An arginine pair gives this site its most distinctive feature: two positively charged side chains, close together in a loop, beside a surface that is otherwise largely greasy. The target is a YmaF family protein from Eubacteriales, and the binder is a small protein of 76 residues. The structures and the effects on binding described here all come out of a structure prediction model; none has been measured at the bench.

Target sequence: MSRCEKERQFHVHEFLGSTRLAERGSDDVHNHRFAGVTGEAIRKGNSHVHKIKIKTDFFDHYHIIDVCTGPAIPVGEGRHIHFVYAVTRMADGHRHEFIVATLINSPIFEEERC

Starting binder sequence: QRRRRYGYIRLKIIPPKEKGGSPNRYIAILEIFDENNREEPVLRQGVEFDKDNPKDEDRAISELMEIGEAFIKYFQ

This is the structural model for those sequences.
Amino acid sequence: MSRCEKERQFHVHEFLGSTRLAERGSDDVHNHRFAGVTGEAIRKGNSHVHKIKIKTDFFDHYHIIDVCTGPAIPVGEGRHIHFVYAVTRMADGHRHEFIVATLINSPIFEEERC
Amino acid sequence: QRRRRYGYIRLKIIPPKEKGGSPNRYIAILEIFDENNREEPVLRQGVEFDKDNPKDEDRAISELMEIGEAFIKYFQ
Repeated sequence: MSRCEKERQFHVHEFLGSTRLAERGSDDVHNHRFAGVTGEAIRKGNSHVHKIKIKTDFFDHYHIIDVCTGPAIPVGEGRHIHFVYAVTRMADGHRHEFIVATLINSPIFEEERC
Repeated sequence: QRRRRYGYIRLKIIPPKEKGGSPNRYIAILEIFDENNREEPVLRQGVEFDKDNPKDEDRAISELMEIGEAFIKYFQ
């Protein structure tokens, strides 16, 4: 009984997104791409969030993204996604804003255990 | 009136680079734009899929459409 909660939260999300531009109006205007897999679900109220801690792609530098997602947004049939609206850590004197949605949770059939 | 600040949604399919990738691994891309800035999306994200598998392409497109739909509801 006491371990059911851990097993029910065993799901993650993939994501593949891009930051917004930084250094606008200069020769250095650019953005970064990023992809990865979230950490496991973390309970928050009547919902949950996931941790994302990754490096963006390299374009003379990279940024770290180290954030939690927003809460689960149901999309039907036991599936859900999360949005992130955040800012990278500073690198090379600047930051990038980004919005990304996670892809649908995985594994889909296992989110309702115990 | 701020109705539909995110009124332009674009879906594209990007082929793989000829070198360095699997030739059948395509990326579907969802872009959502502020109505007043069509040069830079506020959200740009993708889903990889197997071009040789029509069900996988349909899955990828359906997932992006659901994300776009959720975005409009959440950011309305």

The pair is Arg20 and Arg24 of the target. In the starting design, the binder's loop residue Glu40 forms salt bridges with both. Next to that loop, the binder's strand 3 runs along target residues Leu16 to Ser18 and Ile99 to Ala101. The binder's helix 1 covers a patch that includes target residues Phe83, Ala101 and Leu103, with Arg79 within reach of an acid. Each question below changes one or two binder residues in the working design, meaning the best design so far. Try to answer before reading on.

Leu43 sits in the binder's strand 3, its side chain against the target's Ile99. What happens with the substitution Leu43Ala?

Result: the variant is predicted to bind far worse, and the working design stays as it was. The model no longer settles on a trustworthy placement, so no new contacts can be read. Alanine is much smaller than leucine, and the likely cost is lost greasy contact with Ile99.

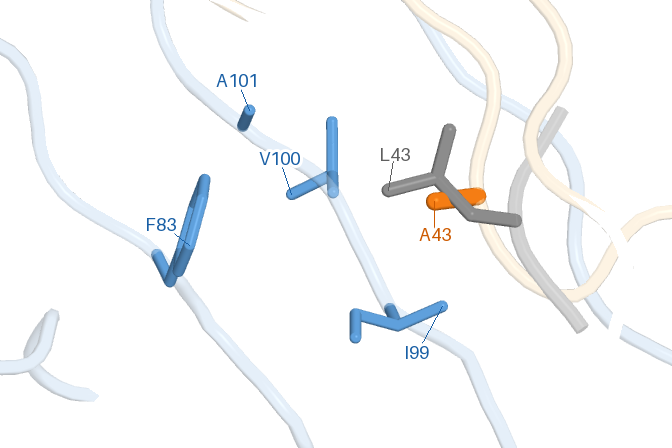
Leu43Ala in close-up, with the old side chain in gray, the new one in orange and target residues Phe83, Ile99, Val100 and Ala101 in blue. The close-ups each come from a single predicted structure, whose polar contacts are dashed; the description keeps to bonds found in a majority of the models.

Two binder positions change together next. Gln45, in strand 3, lies on the target's Val100 and Ala101, and its side chain hydrogen-bonds to the backbone of Ala101. Phe71, in helix 1, rests on the target's Phe83 and Ile99. How does the pair Gln45Tyr and Phe71Ile fare?

Result: far less likely to bind, by the model, so neither substitution is kept. The predicted placement is too uncertain to show what replaces the old contacts. Tyrosine is bulkier than glutamine and isoleucine lacks the aromatic ring of phenylalanine; either change could be at fault, and this variant cannot separate them.

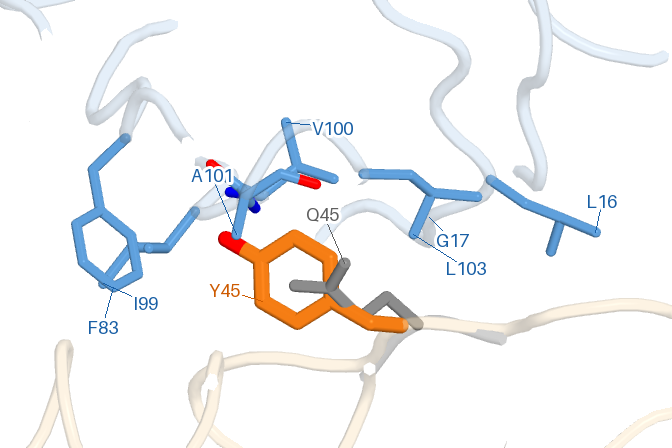
Gln45Tyr laid onto the earlier design's pose, near target residues Leu16, Gly17, Phe83, Ile99, Val100, Ala101 and Leu103.

Gly46 of the binder's strand 3 pairs backbone to backbone with the target's Leu16. Glu66, in helix 1, forms a salt bridge with the target's Arg79. What do Gly46Phe and Glu66Gln do together?

Result: the variant is expected to be a weaker binder, and the working design is unchanged. Phe46 has only slight contact with Leu16, and the backbone pairing is gone. Gln66, which carries no charge, gives up the salt bridge and instead meets the target's Val75, with a hydrogen bond to its backbone. Elsewhere, the binder's Val47 and Glu63 lose their contacts with the target's Leu103, and Glu63 also loses its hydrogen bond to the backbone of Ile104. The losses fit the outcome, but they can't be divided between the two substitutions.

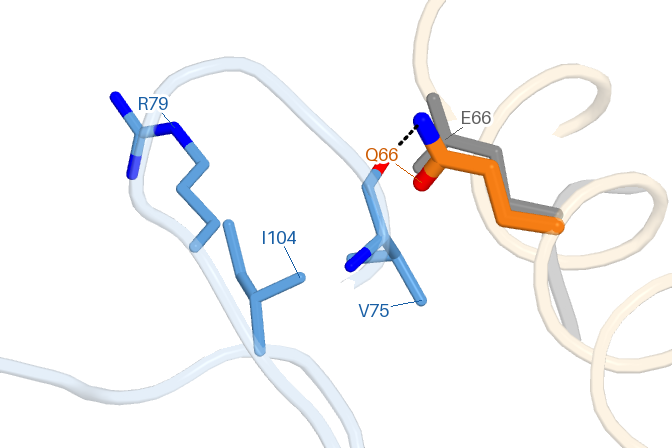
Glu66Gln in close-up, with target residues Val75, Arg79 and Ile104.

Now return to the arginine pair. The binder's Glu40 bridges Arg20 and Arg24 and also hydrogen-bonds to the backbone of the target's Leu21. Phe75, in the loop after helix 1, lies on the target's Phe83. What follows from Glu40Trp with Phe75Leu?

Result: this variant is predicted to bind far worse and is set aside. The binder shifts to a different pose, in which Trp40 lies against the target's Leu16 and Leu75 against Tyr85 and Ile99. Tryptophan is neutral, so it cannot replace the salt bridges to the two arginines, a plausible part of the loss. The share due to Phe75Leu remains unknown.

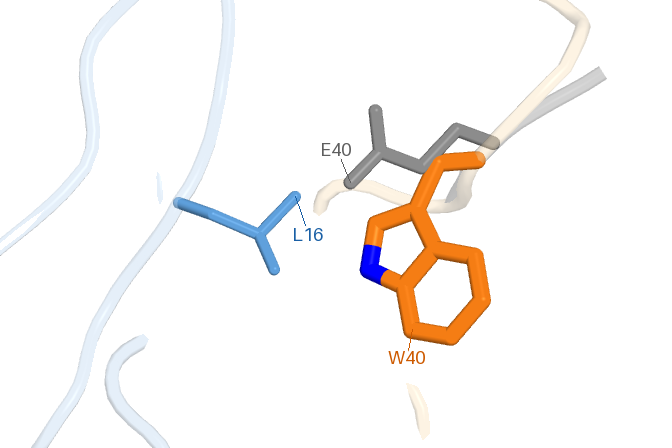
Glu40Trp in close-up, with the old binder laid onto the new pose and the target's Leu16 shown.

Arg44 is in the binder's strand 3, beside the target's Ser18, which it meets through backbone pairing, a further hydrogen bond and side-chain contact. Does Arg44Tyr help or hurt?

Result: the variant is predicted to bind better, and Arg44Tyr becomes part of the working design. Tyr44 lies over the target's Gly17 and Ser18, although the hydrogen bonds to Ser18 are no longer seen. The binder's Pro41 gains a backbone hydrogen bond to Arg20 and Ile67 gains contact with Leu103, while Gln45 loses contact with Val100. One reasonable inference is that a broad aromatic side chain suits these two small target residues.

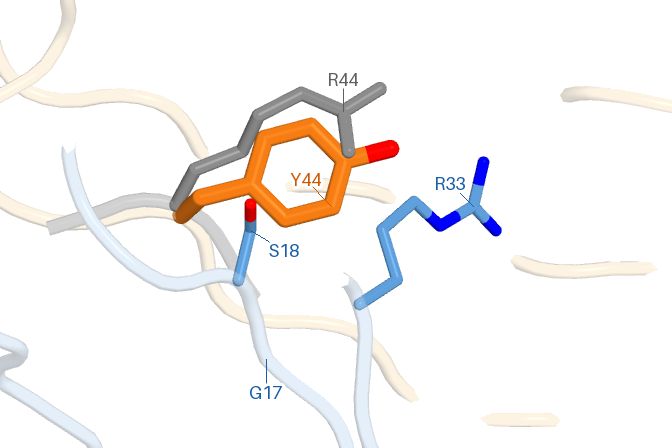
Arg44Tyr in close-up, with target residues Gly17, Ser18 and Arg33.

Two side chains of the working design are each shortened by one carbon: Glu40Asp, facing the arginine pair, and Gln45Asn, beside the target's Ala101. What does the model make of them together?

Result: more likely to bind, by the model, and both substitutions are carried forward. Asp40 keeps the salt bridges to Arg20 and Arg24 and the hydrogen bond to the backbone of Leu21. It adds a hydrogen bond from its own backbone to Arg20, as well as contact with Arg24. Asn45 keeps its predecessor's contacts with Ala101, while the binder's Ile67 loses touch with Leu103. The new contacts cluster around Asp40, but the two changes are not tested apart, so the gain belongs to the pair.

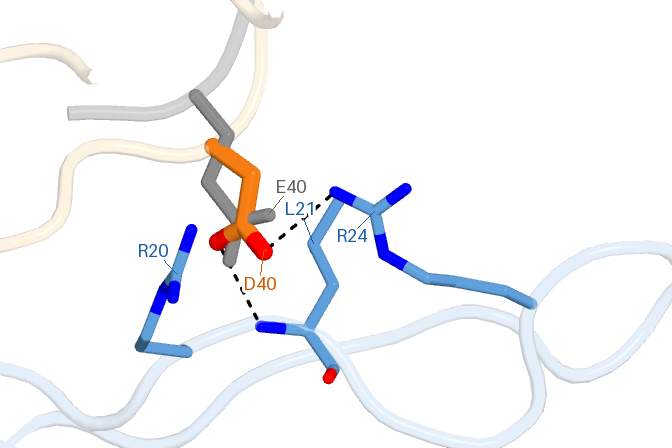
Glu40Asp in close-up, with target residues Arg20, Leu21 and Arg24.

Val42 begins the binder's strand 3 and lies against the target's Arg20. Is there anything to gain from Val42Leu?

Result: the model expects binding of about the same strength, and valine stays. Leu42 touches Arg20 and Ile99 only lightly, and the binder's Asp40 loses its packing contact with Arg24. Both side chains are greasy and similar in size, which may be why so little changes.

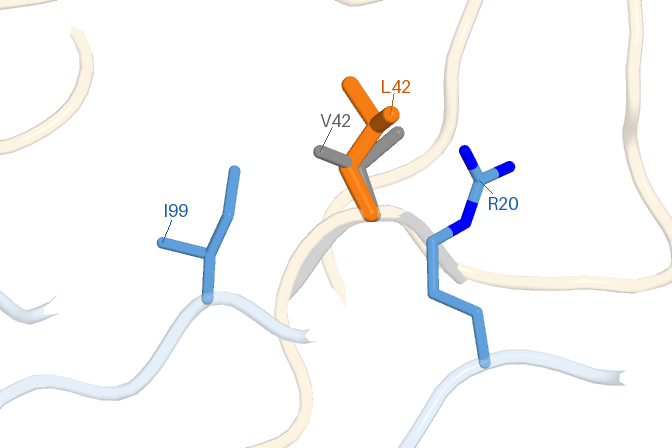
Val42Leu in close-up, with target residues Arg20 and Ile99.

Pro41 lies in the loop between Asp40 and strand 3, and its backbone hydrogen-bonds to the target's Arg20. What does Pro41Trp do here?

Result: the variant is predicted to bind far worse, and proline remains. No dependable placement emerges, so the fate of that hydrogen bond is unknown. Tryptophan is far larger than proline and may not fit in this loop, though the contacts alone cannot confirm it.

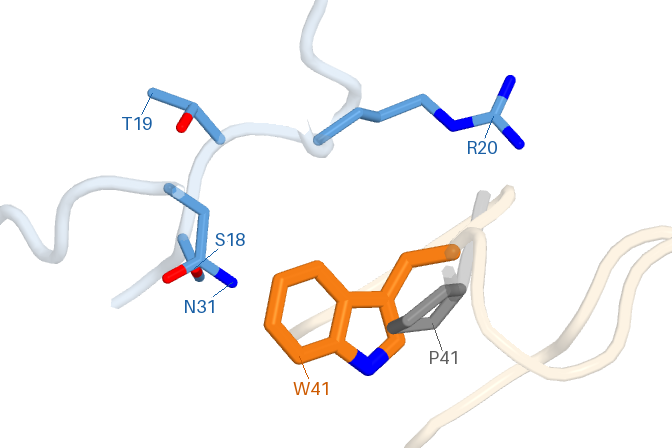
Pro41Trp laid onto the earlier design's pose, near target residues Ser18, Thr19, Arg20 and Asn31.

Asparagine is nearly the same size and shape as aspartate, but it has no charge. With Asp40 bridging the target's Arg20 and Arg24, what does Asp40Asn do?

Result: it is expected to be a far weaker binder, so aspartate stays. The model gives no reliable pose to inspect. Since little but the charge differs, the likely explanation is the loss of the salt bridges to the two arginines. Here a single substitution makes the point.

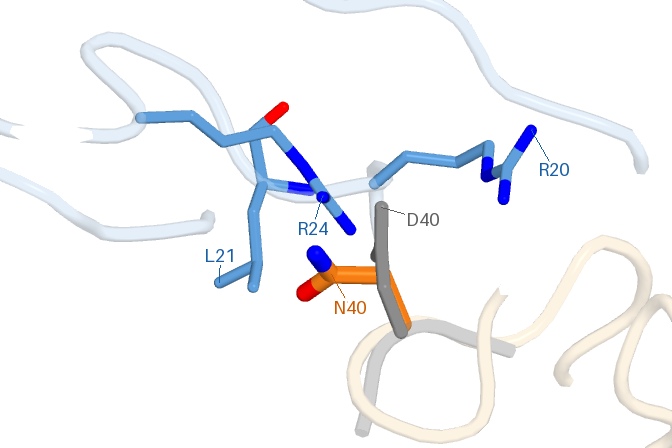
Asp40Asn laid onto the earlier design's pose, near target residues Arg20, Leu21 and Arg24.

In the binder's strand 3, Glu48 only grazes the target's Leu16. In helix 1, Ile67 rests on the target's Ala101. How do Glu48Ser and Ile67Lys do as a pair?

Result: far less likely to bind, by the model, and neither is kept. The new contacts cannot be read with any confidence. Lysine places a charge where a greasy side chain met Ala101, which makes it the more obvious suspect, but the pair leaves the question open.

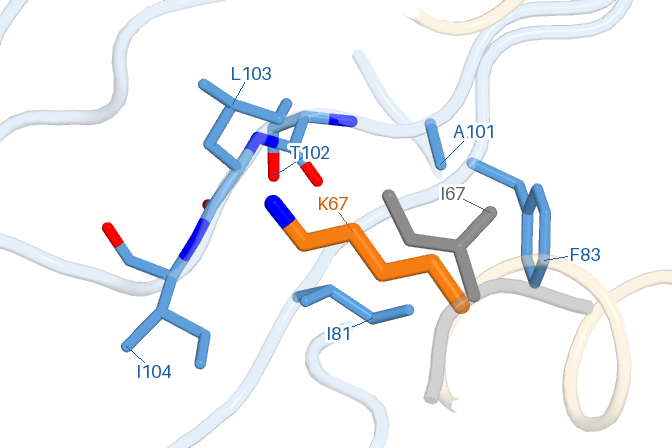
Ile67Lys laid onto the earlier design's pose, near target residues Ile81, Phe83, Ala101, Thr102, Leu103 and Ile104.

Helix 1 of the binder is altered at two neighboring positions: Glu66Pro, at the salt bridge with the target's Arg79, and Ile67Val, at the contact with Ala101. What is the effect?

Result: the variant is predicted to bind far worse, leaving the working design in place. Again the modelled placement is not trustworthy. Proline tends to disrupt a helix and cannot form a salt bridge, so it probably does harm, but the effect of Ile67Val is not isolated.

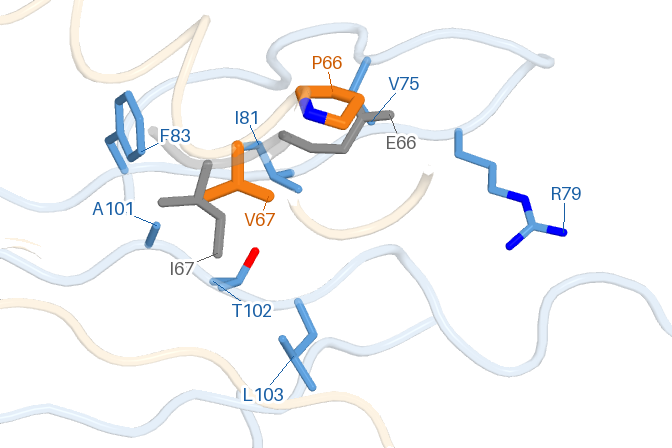
Ile67Val and Glu66Pro in close-up, with target residues Val75, Arg79, Ile81, Phe83, Ala101, Thr102 and Leu103.

Asn45 hydrogen-bonds to the backbone of the target's Ala101 from strand 3, and Phe71 of helix 1 covers Phe83 and Ile99. What becomes of the binder with Asn45Lys and Phe71Ile?

Result: a far weaker binder is expected, and both original residues stay. With no settled pose, the contacts don't show which change matters more. Lysine brings a longer, charged side chain, and isoleucine removes an aromatic ring.

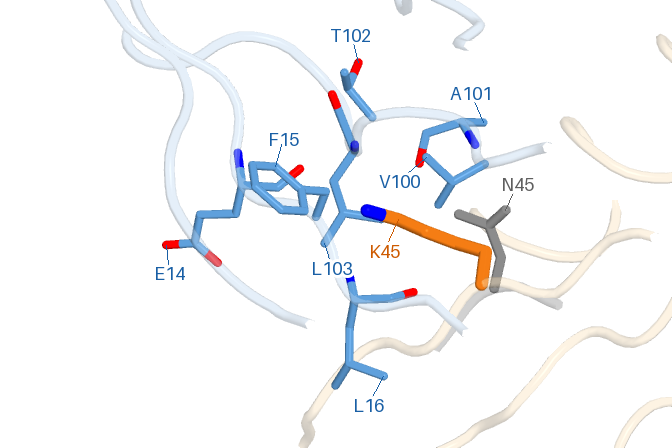
Asn45Lys laid onto the earlier design's pose, near target residues Glu14, Phe15, Leu16, Val100, Ala101, Thr102 and Leu103.

Can two greasy helix residues of the binder both be trimmed? The substitutions are Ile67Val, over the target's Ala101, and Phe71Val, over Phe83 and Ile99.

Result: the model predicts far worse binding, and the working design keeps both larger side chains. It finds no firm placement for this variant. Less greasy surface is available to cover the target, a likely cause, though the two positions cannot be judged separately.

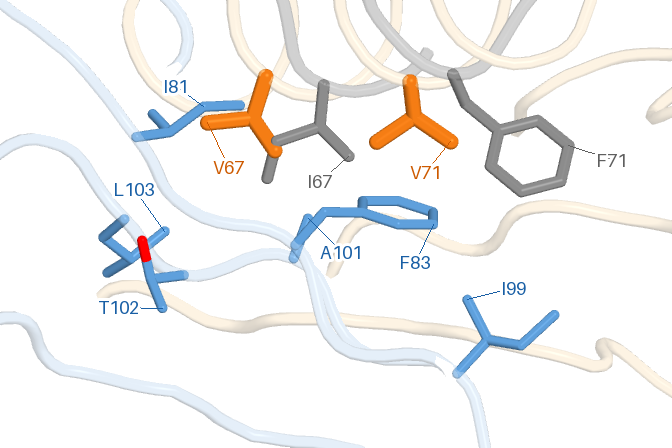
Ile67Val and Phe71Val in close-up, with target residues Ile81, Phe83, Ile99, Ala101, Thr102 and Leu103.

The binder's Asn37 lies in a loop, barely reaching the target's Arg20 and Arg24. Ala70, in helix 1, makes a small contact with Phe83. What do Asn37Asp and Ala70Leu bring together?

Result: the variant is predicted to bind better, and both substitutions join the working design. Asp37 forms a salt bridge with Arg24, as does the binder's Glu39, while Leu70 reaches Ile73, Ile81 and Phe83. Asn45 also gains contact with Val100. Against this, Asp40 loses its packing on Arg24, Pro41 loses its backbone hydrogen bond to Arg20, and the binder's Arg4 comes close to Arg20, like charge facing like. Added negative charge and added greasy surface both suit their surroundings, but their shares in the gain are not separated.

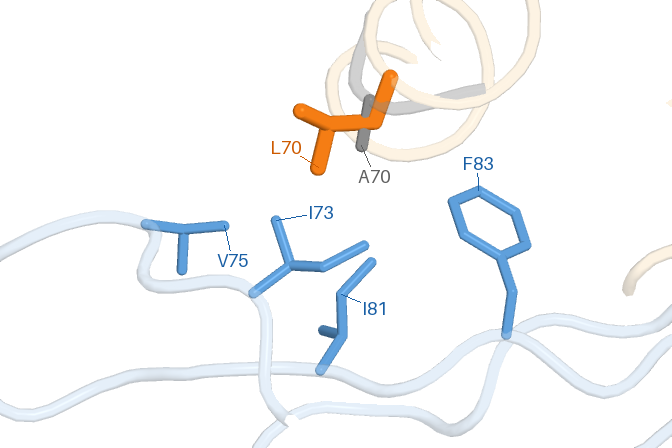
Ala70Leu in close-up, with target residues Ile73, Val75, Ile81 and Phe83.

In this updated background, Val42 has only light contact with the target's Arg20 and Ile99. Does Val42Leu matter now?

Result: binding is predicted to be about as strong as before, so the working design does not change. Leu42 touches the same two residues just as lightly. The binder's Arg4 no longer sits close to Arg20, but easing that like-charge contact brings no clear predicted benefit.

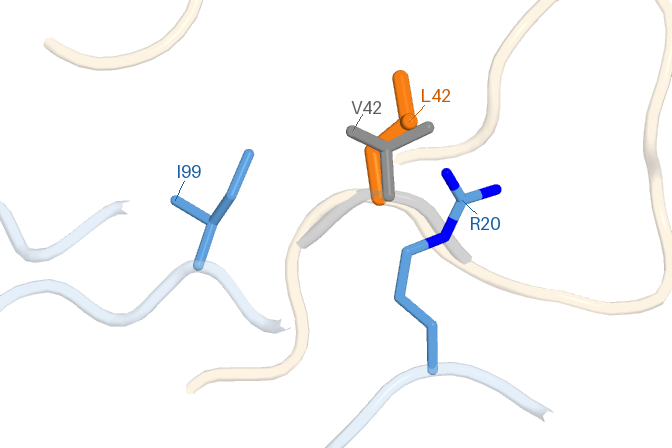
Val42Leu in close-up, with target residues Arg20 and Ile99.

Lys51 is in a binder loop with no steady contact to the target, while Tyr74, near the end of helix 1, lies on the target's Ile73. What do Lys51Arg and Tyr74His do?

Result: the pair is expected to bind about equally well, and neither is adopted. Arg51 still makes no steady contact, and His74 still lies on Ile73. Histidine is also a flat, aromatic side chain, which may be why it serves here.

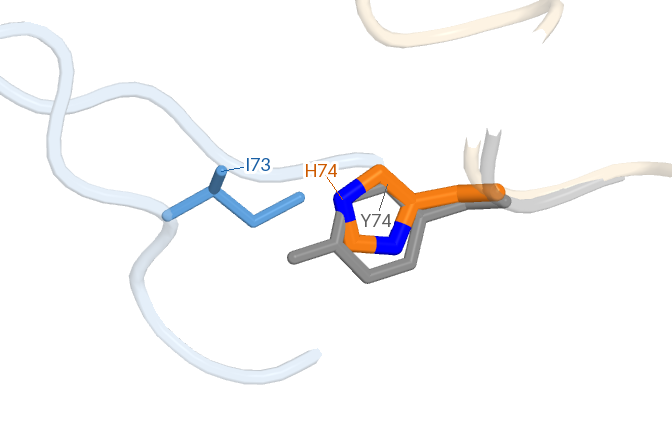
Tyr74His in close-up, with the target's Ile73.

Phe71 of the binder's helix 1 still covers the target's Phe83 and Ile99. What does Phe71Ile do on its own?

Result: the variant is far less likely to bind, by the model, and phenylalanine stays. The pose is too unsure to read. Isoleucine is greasy too, so greasiness alone seems not to be enough; the missing aromatic ring is the probable reason. This makes Phe71Ile a likely contributor to the failures of its earlier pairs, without clearing its partners.

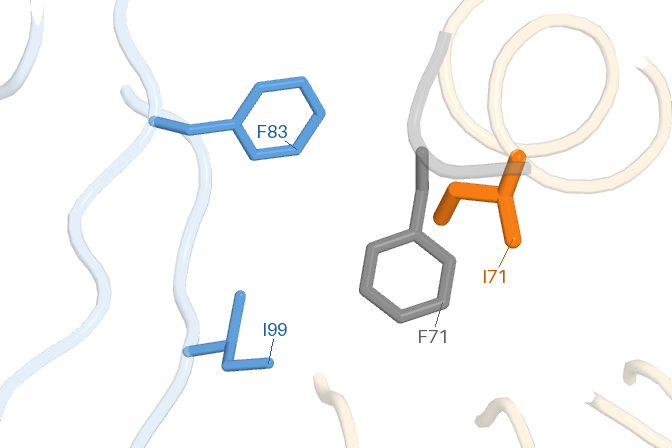
Phe71Ile laid onto the earlier design's pose, near target residues Phe83 and Ile99.

What if the ring is kept and a hydroxyl added? Phe71Tyr is tried along with Val42Leu.

Result: no clear change in binding is predicted, and the working design stands. Tyr71 keeps the contacts with Phe83 and Ile99. The binder's Leu43 and Ile67 newly touch Phe83, Pro41 regains its backbone hydrogen bond to Arg20, and Arg4 moves away from that arginine. These extra contacts do not translate into a predicted gain, and the contacts don't say why.

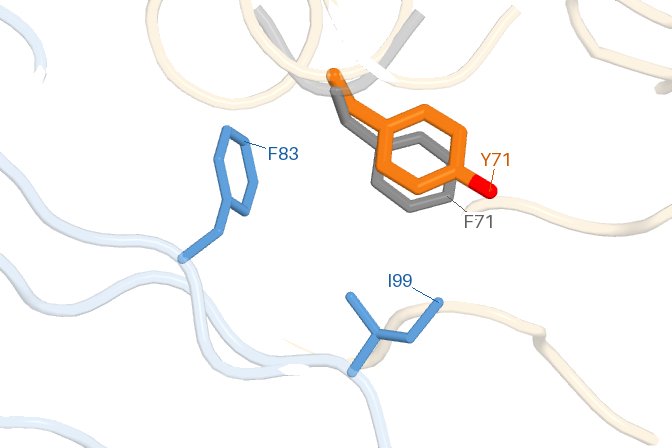
Phe71Tyr in close-up, with target residues Phe83 and Ile99.

Val47, in the binder's strand 3, rests on the target's Leu103. Glu57, in helix 1, has no steady contact with the target. How do Val47Lys and Glu57Ile turn out together?

Result: the variant is predicted to bind about as well as the working design, which is kept. Lys47 still lies on Leu103, perhaps through the greasy part of its long side chain, and Ile57 gains no steady contact. The binder's Asn45 does lose its touch on Val100, with no clear predicted cost.

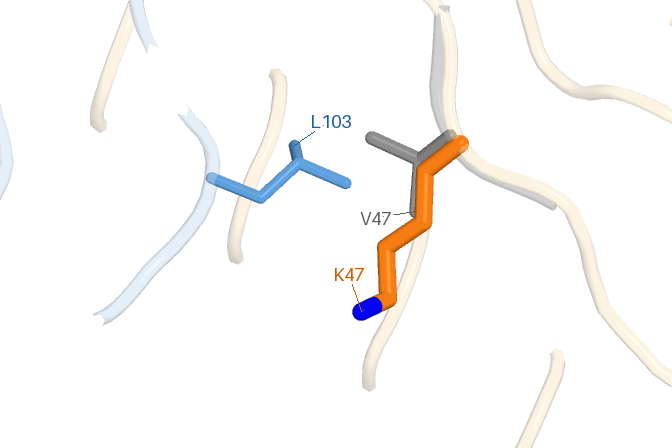
Val47Lys in close-up, with the target's Leu103.

The best design overall therefore carries Asn37Asp, Glu40Asp, Arg44Tyr, Gln45Asn and Ala70Leu, and it is predicted to bind far better than the starting design.

Final binder sequence: QRRRRYGYIRLKIIPPKEKGGSPNRYIAILEIFDENDREDPVLYNGVEFDKDNPKDEDRAISELMEIGELFIKYFQ

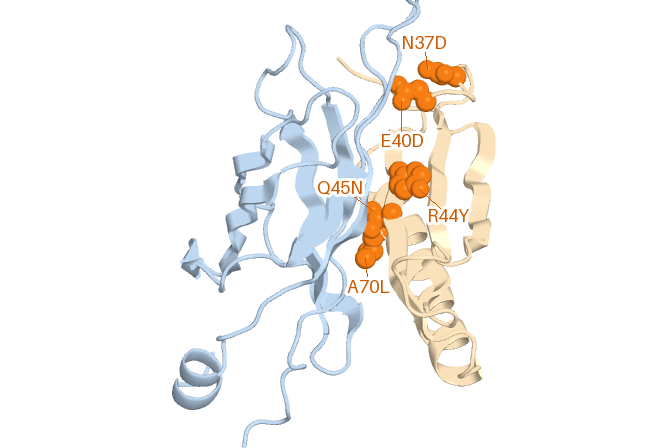
The whole final complex, with the target in pale blue, the binder in pale orange and the side chains that differ from the start as orange spheres.

What does this target want from a binder? The predictions favor negative charge facing Arg20 and Arg24. Position 40 needs an acid: neutral asparagine is far worse there by itself, and tryptophan fails in a pair. An acid at position 37 adds a salt bridge to Arg24, though its benefit is seen only together with Leu70.

Along strand 3, they favor leucine at position 43, against Ile99, and tyrosine at position 44, over Gly17 and Ser18. Position 45 works with a polar side chain that hydrogen-bonds to the backbone of Ala101; tyrosine and lysine there fail only alongside Phe71Ile, so they are not settled. Pro41 is best left alone, at least where tryptophan is the alternative. Position 42 accepts valine or leucine, and position 47 seems to tolerate lysine.

On helix 1, position 71 needs an aromatic ring over Phe83 and Ile99: phenylalanine and tyrosine serve, while isoleucine does not. Leucine at position 70 offers wider greasy contact, and position 74 appears to accept tyrosine or histidine. Keeping Gly46, Glu66, Ile67 and Phe75 is the cautious choice, since their replacements were tried only in pairs that fared worse. Above all, avoid removing the charge that faces the arginine pair or shrinking the greasy side chains that cover Ile99.